Nanobody mutants against bacterial ribosomal protein bS18

A phenylalanine on a helix of the target, the bacterial small ribosomal subunit protein bS18, lay at the centre of the modelled site, with basic and hydrophobic residues around it. All structures were computed, and the effect of each mutation was deduced from the predicted interface, with nothing measured.

Target sequence: MTYRSGKTRKSTQNNAEKKNKEKPMNNCFFCSQNYEEIDYKDVNLLRRFTSGQAKIIDPRYTRTCAKHQRQLANAIKRARFLALLPFVRR

Starting nanobody: QVQLQESGGGLVQAGGSLRLSCAASGFTIIGYYMGWYRQAPGKEREFVAAIIGSSDLEYADSVKGRFTISRDNAKNTVYLQMNSLKPEDTAVYYCAAEPQTSPDHSLYWGQGTQVTVSS

Computed backbone of the complex, before any changes:
Amino acid sequence: MTYRSGKTRKSTQNNAEKKNKEKPMNNCFFCSQNYEEIDYKDVNLLRRFTSGQAKIIDPRYTRTCAKHQRQLANAIKRARFLALLPFVRR
Amino acid sequence: QVQLQESGGGLVQAGGSLRLSCAASGFTIIGYYMGWYRQAPGKEREFVAAIIGSSDLEYADSVKGRFTISRDNAKNTVYLQMNSLKPEDTAVYYCAAEPQTSPDHSLYWGQGTQVTVSS
């Protein structure tokens, strides 16, 4: 039969990944705002880049360039140590 | 193996001073975030102070101006100088350490040292 149970709709994440192949990263939030560094004390900003389980969100979904993703990860790690952000929840 | 050993706790009168020490073994403190947390009976463990960079010191608002965190790299030891102590500073004080560059969260704790401030 032609109906296949493997007719899973393409994952919505797959579409986001295809878009991320293109450069430049003008869509990077931090690049567009001319961030030189990311402040670990700006808890509201950092929360926008963590999931409901407090995990750092994949940069393909947030459109964060490699440079700023490293800065973001470091800022979040510092904020967690200072009890400004929660650690990963299960 | 990573170990943290706190010392220097005890009983002190309000207004007094006390110095806590945290001796680290199994790693070099330079490569770690180092800090102090405390837990009073019936309360959650709360942040007190941290060294998170060569010149980056952070303090909870409740202790700012009274407590000073410092380190001695040669002794691989972190200190908490506590001045102008108040009864509300009574708690078990814990040393905490986390590797700065590790992508995973590897938070290490000492066993704690009791600080009791009498009014």

Residues were numbered sequentially along each chain. Each mutant was made from, and compared with, the best binder so far, called the reference.

Binder mutant A50->Y/S102->K/D104->Y altered a CDR2 alanine lying against target F81 and two CDR3 residues whose backbones hydrogen-bonded to target K77. It was predicted to stick far worse than the reference. No reliable pose emerged, though tyrosine may have been too large for position 50.

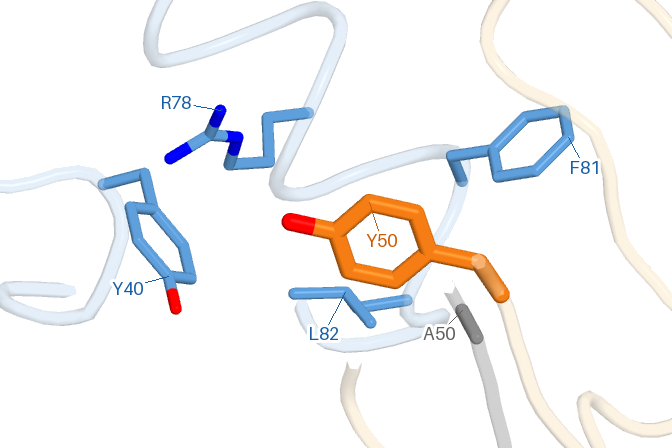
A50->Y with target Y40, R78, F81 and L82, showing the old side chain gray, the new one orange and target residues blue. In every panel, a dashed line is a polar contact in that particular model; a bond that most other predictions lack is treated as absent in the text.

A50->F/E58->Y/P99->Y changed the same alanine, the CDR2 glutamate that bonded to target Y40 and K41, and a CDR3 proline whose backbone held target K77. These mutations greatly weakened predicted binding. The pose was uncertain, leaving crowding at 50 as one possible cause.

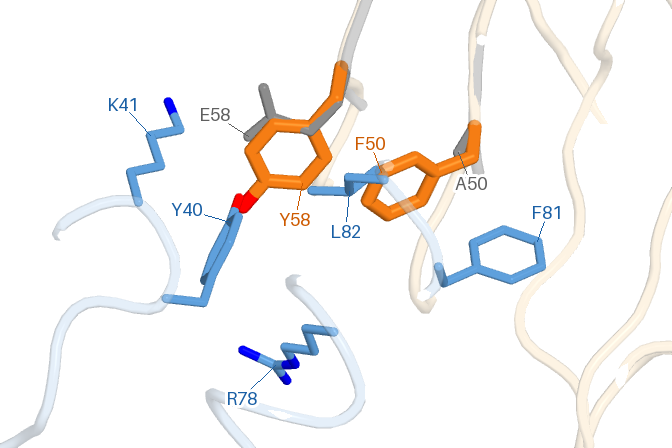
E58->Y and A50->F, laid onto the reference pose, with target Y40, K41, R78, F81 and L82.

L107->I replaced a CDR3 leucine resting on target F81 and F87. Relative to the reference, predicted binding was about the same, and the mutation was set aside. Isoleucine reached both rings, suggesting that either branching pattern suited this hydrophobic patch.

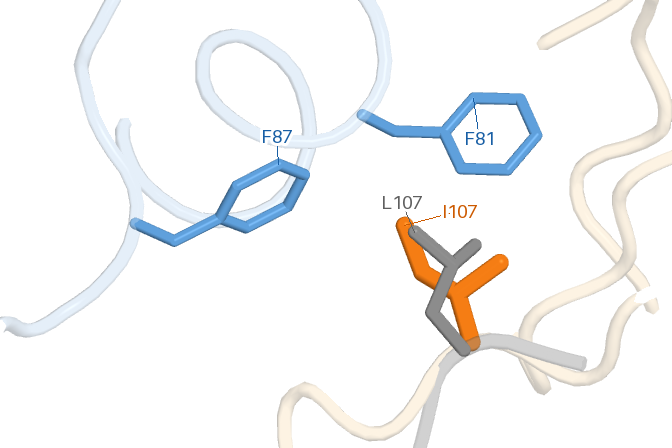
L107->I with target F81 and F87.

P99->G/S102->P/H105->P involved two CDR3 backbone partners of target K77 and a histidine against target F87. Modelling suggested that the binder lost affinity. It could not be placed reliably. Glycine loosens a backbone and proline restricts it, so the loop may have changed shape.

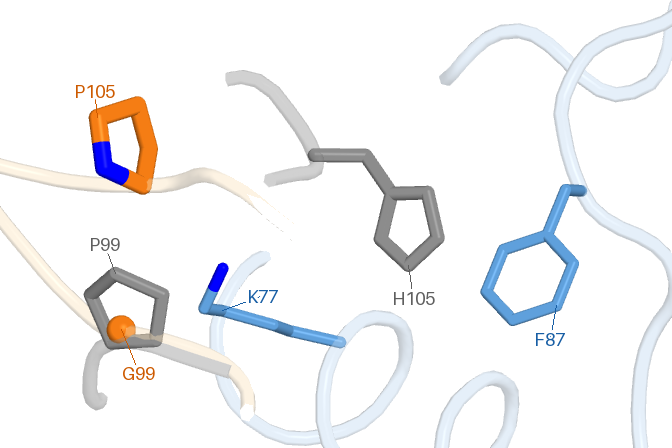
H105->P and P99->G, laid onto the reference pose, with target K77 and F87.

The binder was changed by E58->M/A96->F, where E58 had contacted target Y40, K41 and L82, and A96 in CDR3 had touched target F81. Predicted binding was impaired. The pose shifted, with F96 against target F81 and binder A50 no longer reaching it. M58 lay against target Y40, R78 and L82 without the glutamate's polar bonds. New salt bridges, from binder D56 and D104 to target R78 and R80 respectively, apparently did not compensate.

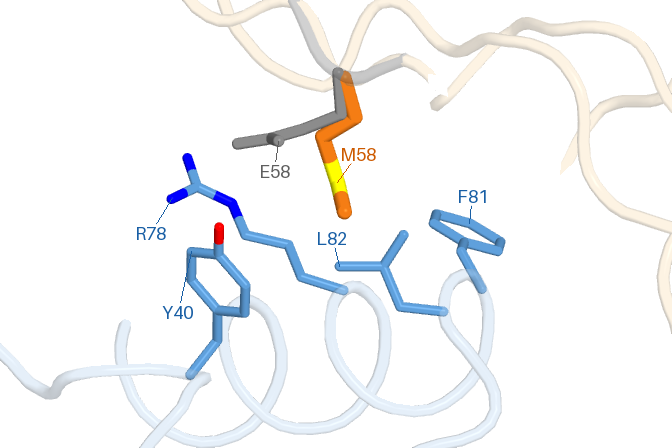
E58->M, with the old binder laid onto the new pose, beside target Y40, R78, F81 and L82.

G35->D/D56->N/D104->N altered one residue in each CDR, grazing target F81, R78 and K77 respectively. This mutant was expected to stick far worse than the reference. Its placement was unresolved, but a carboxylate beside target F81, or the loss of acids near a basic surface, could have been costly.

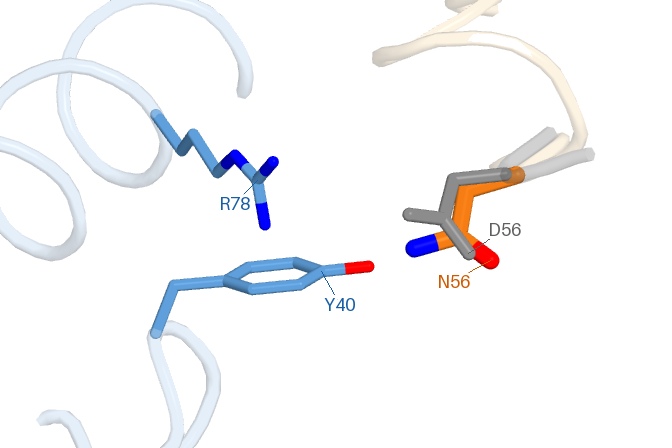
D56->N, laid onto the reference pose, with target Y40 and R78.

Y33->H/Q100->R replaced a CDR1 tyrosine spanning target K77, R78 and F81, and a CDR3 glutamine at the edge of target K77. The pair sharply weakened computed binding and gave no dependable pose. Histidine may have covered less of the helix, and arginine may have been repelled by its positive charges.

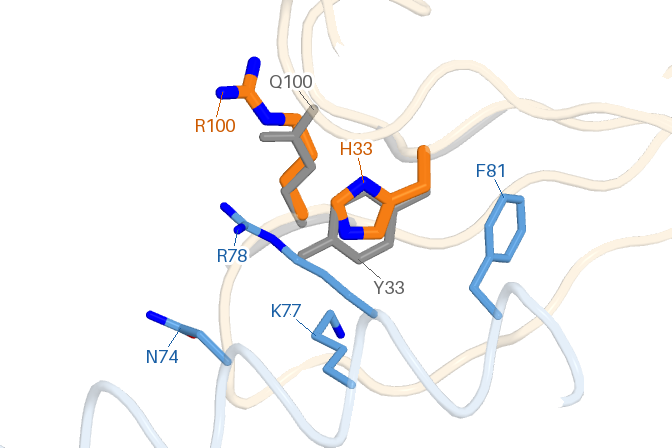
Y33->H and Q100->R with target N74, K77, R78 and F81.

M34->D/G35->V/E98->I changed two CDR1 residues that skimmed target F81, and a CDR3 glutamate that touched that ring and formed a salt bridge with target K77. Relative to the reference, predicted binding was far worse. No trustworthy contacts were available to explain it. Position 34 usually faces into a nanobody's core, where aspartate could disturb the fold.

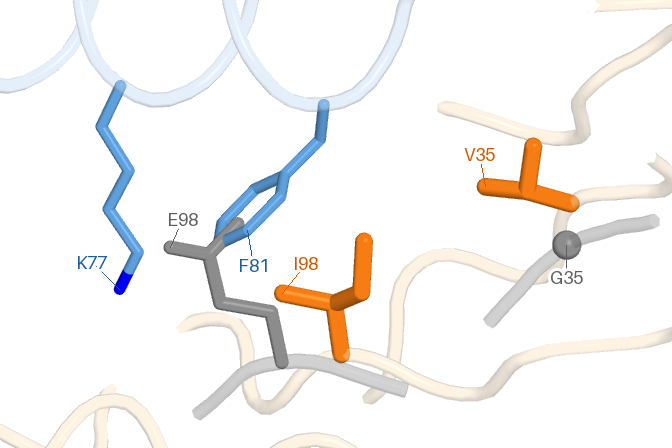
E98->I and G35->V with target K77 and F81.

M34->D/G35->F/P99->K altered the same CDR1 pair near target F81, plus the proline bonded to target K77. Modelling suggested a large loss of affinity, without a settled pose. Buried charge at 34 and bulk at 35 were both plausible causes.

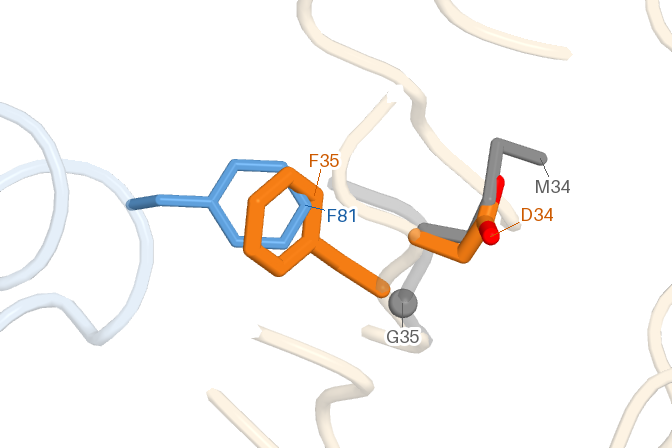
G35->F and M34->D, laid onto the reference pose, with target F81.

The binder was changed by E98->K, reversing the charge that had paired with target K77. What followed was weaker predicted binding. K98 still touched target F81 but left target K77, which also lost its bond to the binder's P99 backbone. Repulsion between the lysines probably outweighed a new salt bridge from binder D104 to target R80.

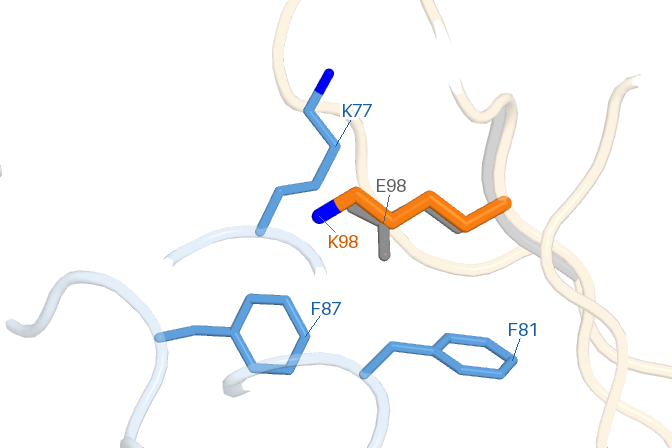
E98->K with target K77, F81 and F87.

D56->S/E58->L/H105->Y replaced an aspartate near target R78, the glutamate bonded to target Y40 and K41, and the histidine on target F87. The mutant was predicted to stick far worse than the reference. Leucine could not supply the glutamate's hydrogen bond, but with the pose undetermined, no single mutation could be blamed.

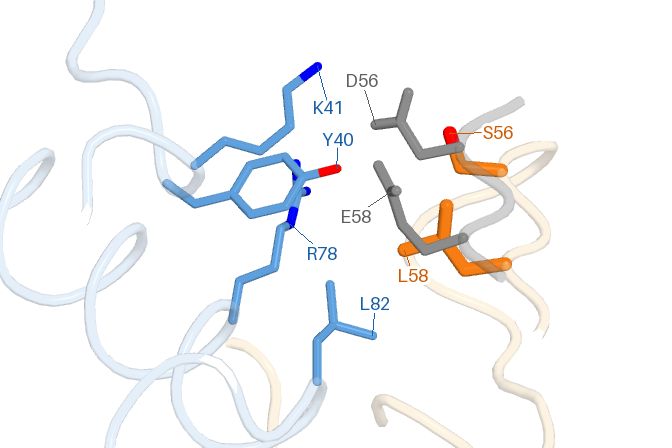
E58->L and D56->S with target Y40, K41, R78 and L82.

E98->M removed the charge from the residue that lay against target F81 and paired with target K77. It strengthened predicted binding, and this mutant became the reference. Methionine touched both residues and also reached target F87, while the binder's Q100 backbone gained a hydrogen bond to target K77. A flexible nonpolar chain apparently suited the two rings and the lysine's hydrocarbon stem better than a salt bridge did.

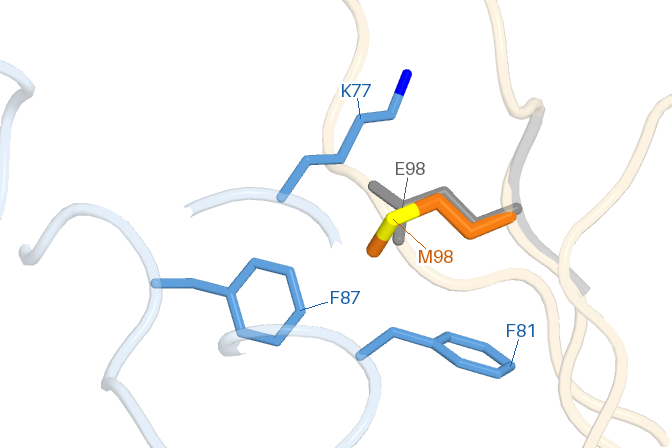
E98->M with target K77, F81 and F87.

A96->Y enlarged the CDR3 alanine against target F81. Relative to the reference, now carrying M98, it was predicted to bind worse. Y96 touched target F81 and hydrogen-bonded to its backbone, but binder framework residue Y37 lost its own bond there. As in the F96 mutant, a large ring seemed to displace existing contacts.

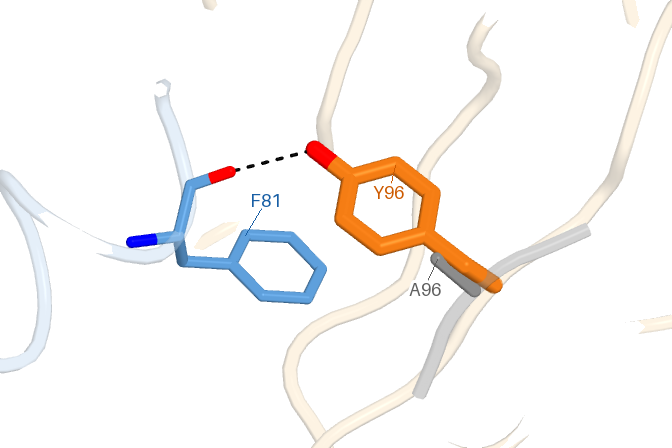
A96->Y with target F81.

P99->Y replaced the proline whose backbone bonded to target K77. Modelling suggested that the binder roughly retained its affinity, and the reference stood. The bond persisted, and binder I52 gained contact with target R78. A backbone contact presumably depended little on the side chain.

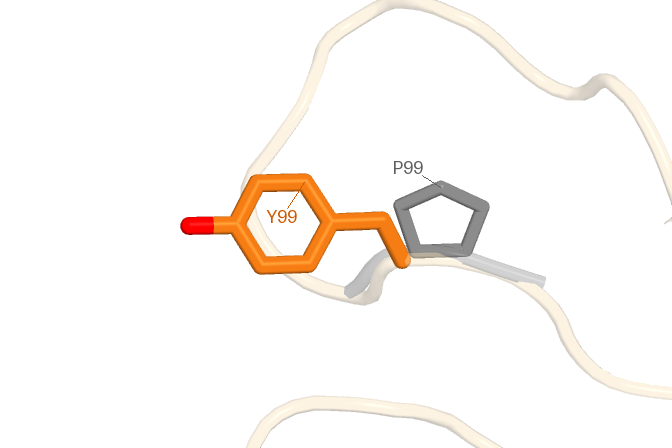
P99->Y, with no target residue near enough to draw.

The binder was changed by Y33->D/G35->T/I52->H. Y33 had hydrogen-bonded to target N74 and R78 and covered target K77 and F81, G35 had skimmed that ring, and I52 in CDR2 had met target Y40, F81 and L82. Predicted binding was severely impaired. No credible pose remained, perhaps because polar groups had replaced much of the hydrophobic surface.

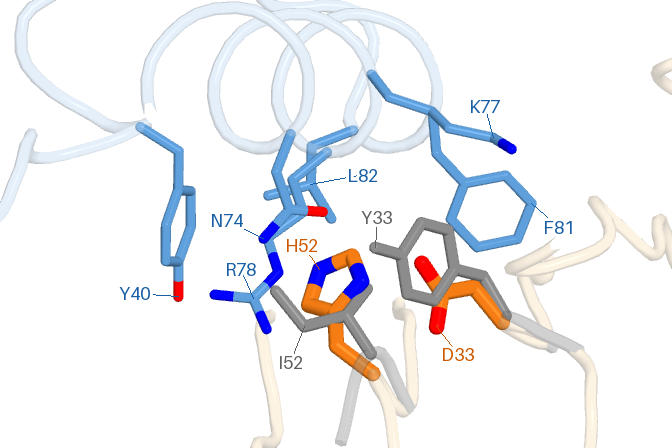
I52->H and Y33->D, laid onto the reference pose, with target Y40, N74, K77, R78, F81 and L82.

S102->T added a methyl group to another backbone partner of target K77. The mutant was expected to stick about as well as the reference and was not kept. Threonine made the same backbone bond, which likely explained the tolerance.

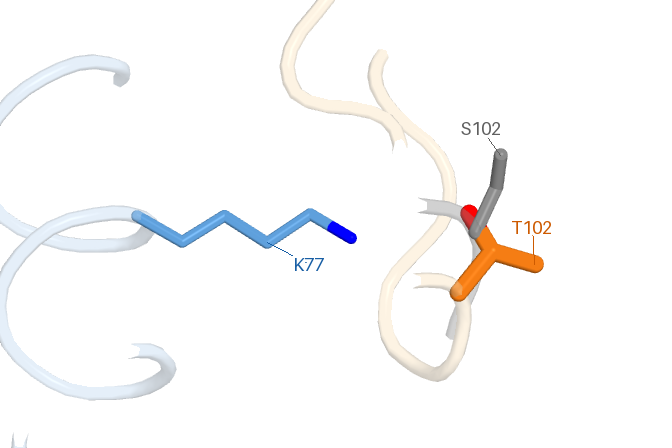
S102->T with target K77.

I30->T/P99->S changed a CDR1 residue without persistent target contact and the proline bonded to target K77. The pair strengthened predicted binding and was carried forward. S99 kept the backbone bond, T30 made no lasting contact, and binder D104 lost its backbone bond to target K77. These contacts did not explain the gain.

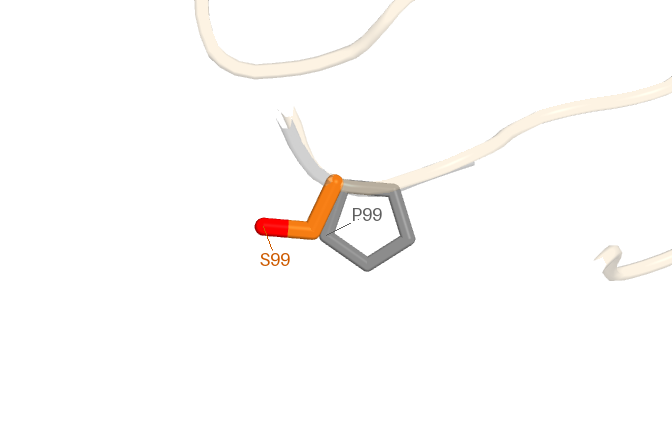
P99->S, with no target residue near enough to draw.

E58->Q/D104->Q/L107->I altered the glutamate contacting target Y40, K41 and L82, an aspartate now only grazing target K77, and the leucine on target F81 and F87. Relative to the reference, predicted binding was better, and all three were kept. Q58 retained the hydrogen bond to target Y40 and the contact with target L82, but not the salt bridge. Q104 and I107 made the same contacts as their predecessors. Binder D56 gained a hydrogen bond to target Y40, and binder I52 traded target F81 for R78. This CDR2 adjustment may have helped, though no mutation could be credited alone.

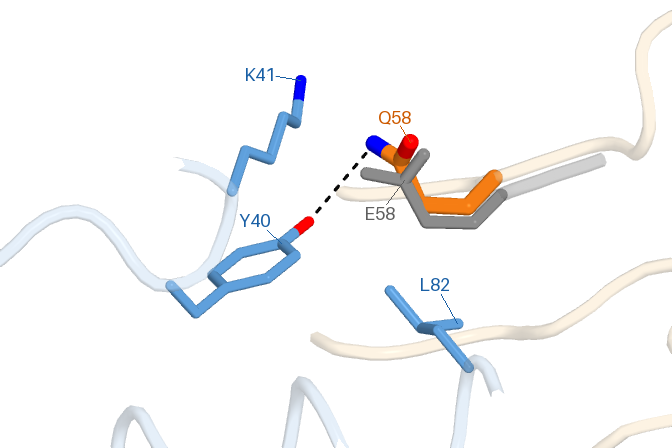
E58->Q with target Y40, K41 and L82.

The best design overall carried I30->T/E58->Q/E98->M/P99->S/D104->Q/L107->I. Its interface was modelled with confidence, and it was predicted to bind far better than the start.

Final nanobody: QVQLQESGGGLVQAGGSLRLSCAASGFTITGYYMGWYRQAPGKEREFVAAIIGSSDLQYADSVKGRFTISRDNAKNTVYLQMNSLKPEDTAVYYCAAMSQTSPQHSIYWGQGTQVTVSS

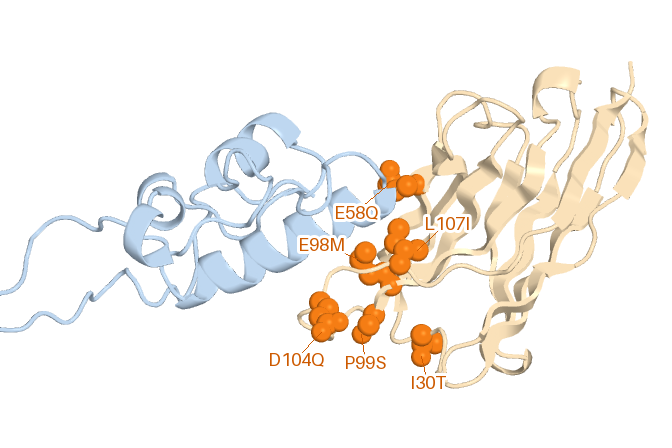
The final complex, with the target pale blue, the binder pale orange and side chains that differ from the start as orange spheres.

The predictions favoured a close, largely nonpolar enclosure of target F81. The binder supplied it with alanines at 50 and 96, tyrosine at 33, a hydrogen bond from Y37 to the target backbone, and methionine at 98 and leucine or isoleucine at 107, both reaching target F87. Binder F47 and I52 covered target L82, while position 58 appeared to need a hydrogen-bonding partner for target Y40 more than a negative charge. Target K77 was held by the CDR3 backbone at 99, 100 and 102, with some side-chain freedom at 99 and 102.

The predictions disfavoured lysine at binder position 98 and aromatic bulk at 96. Large rings at 50, replacement of Y33 or G35, aspartate at 34 and new CDR3 prolines also looked worth avoiding, although these appeared only alongside other mutations.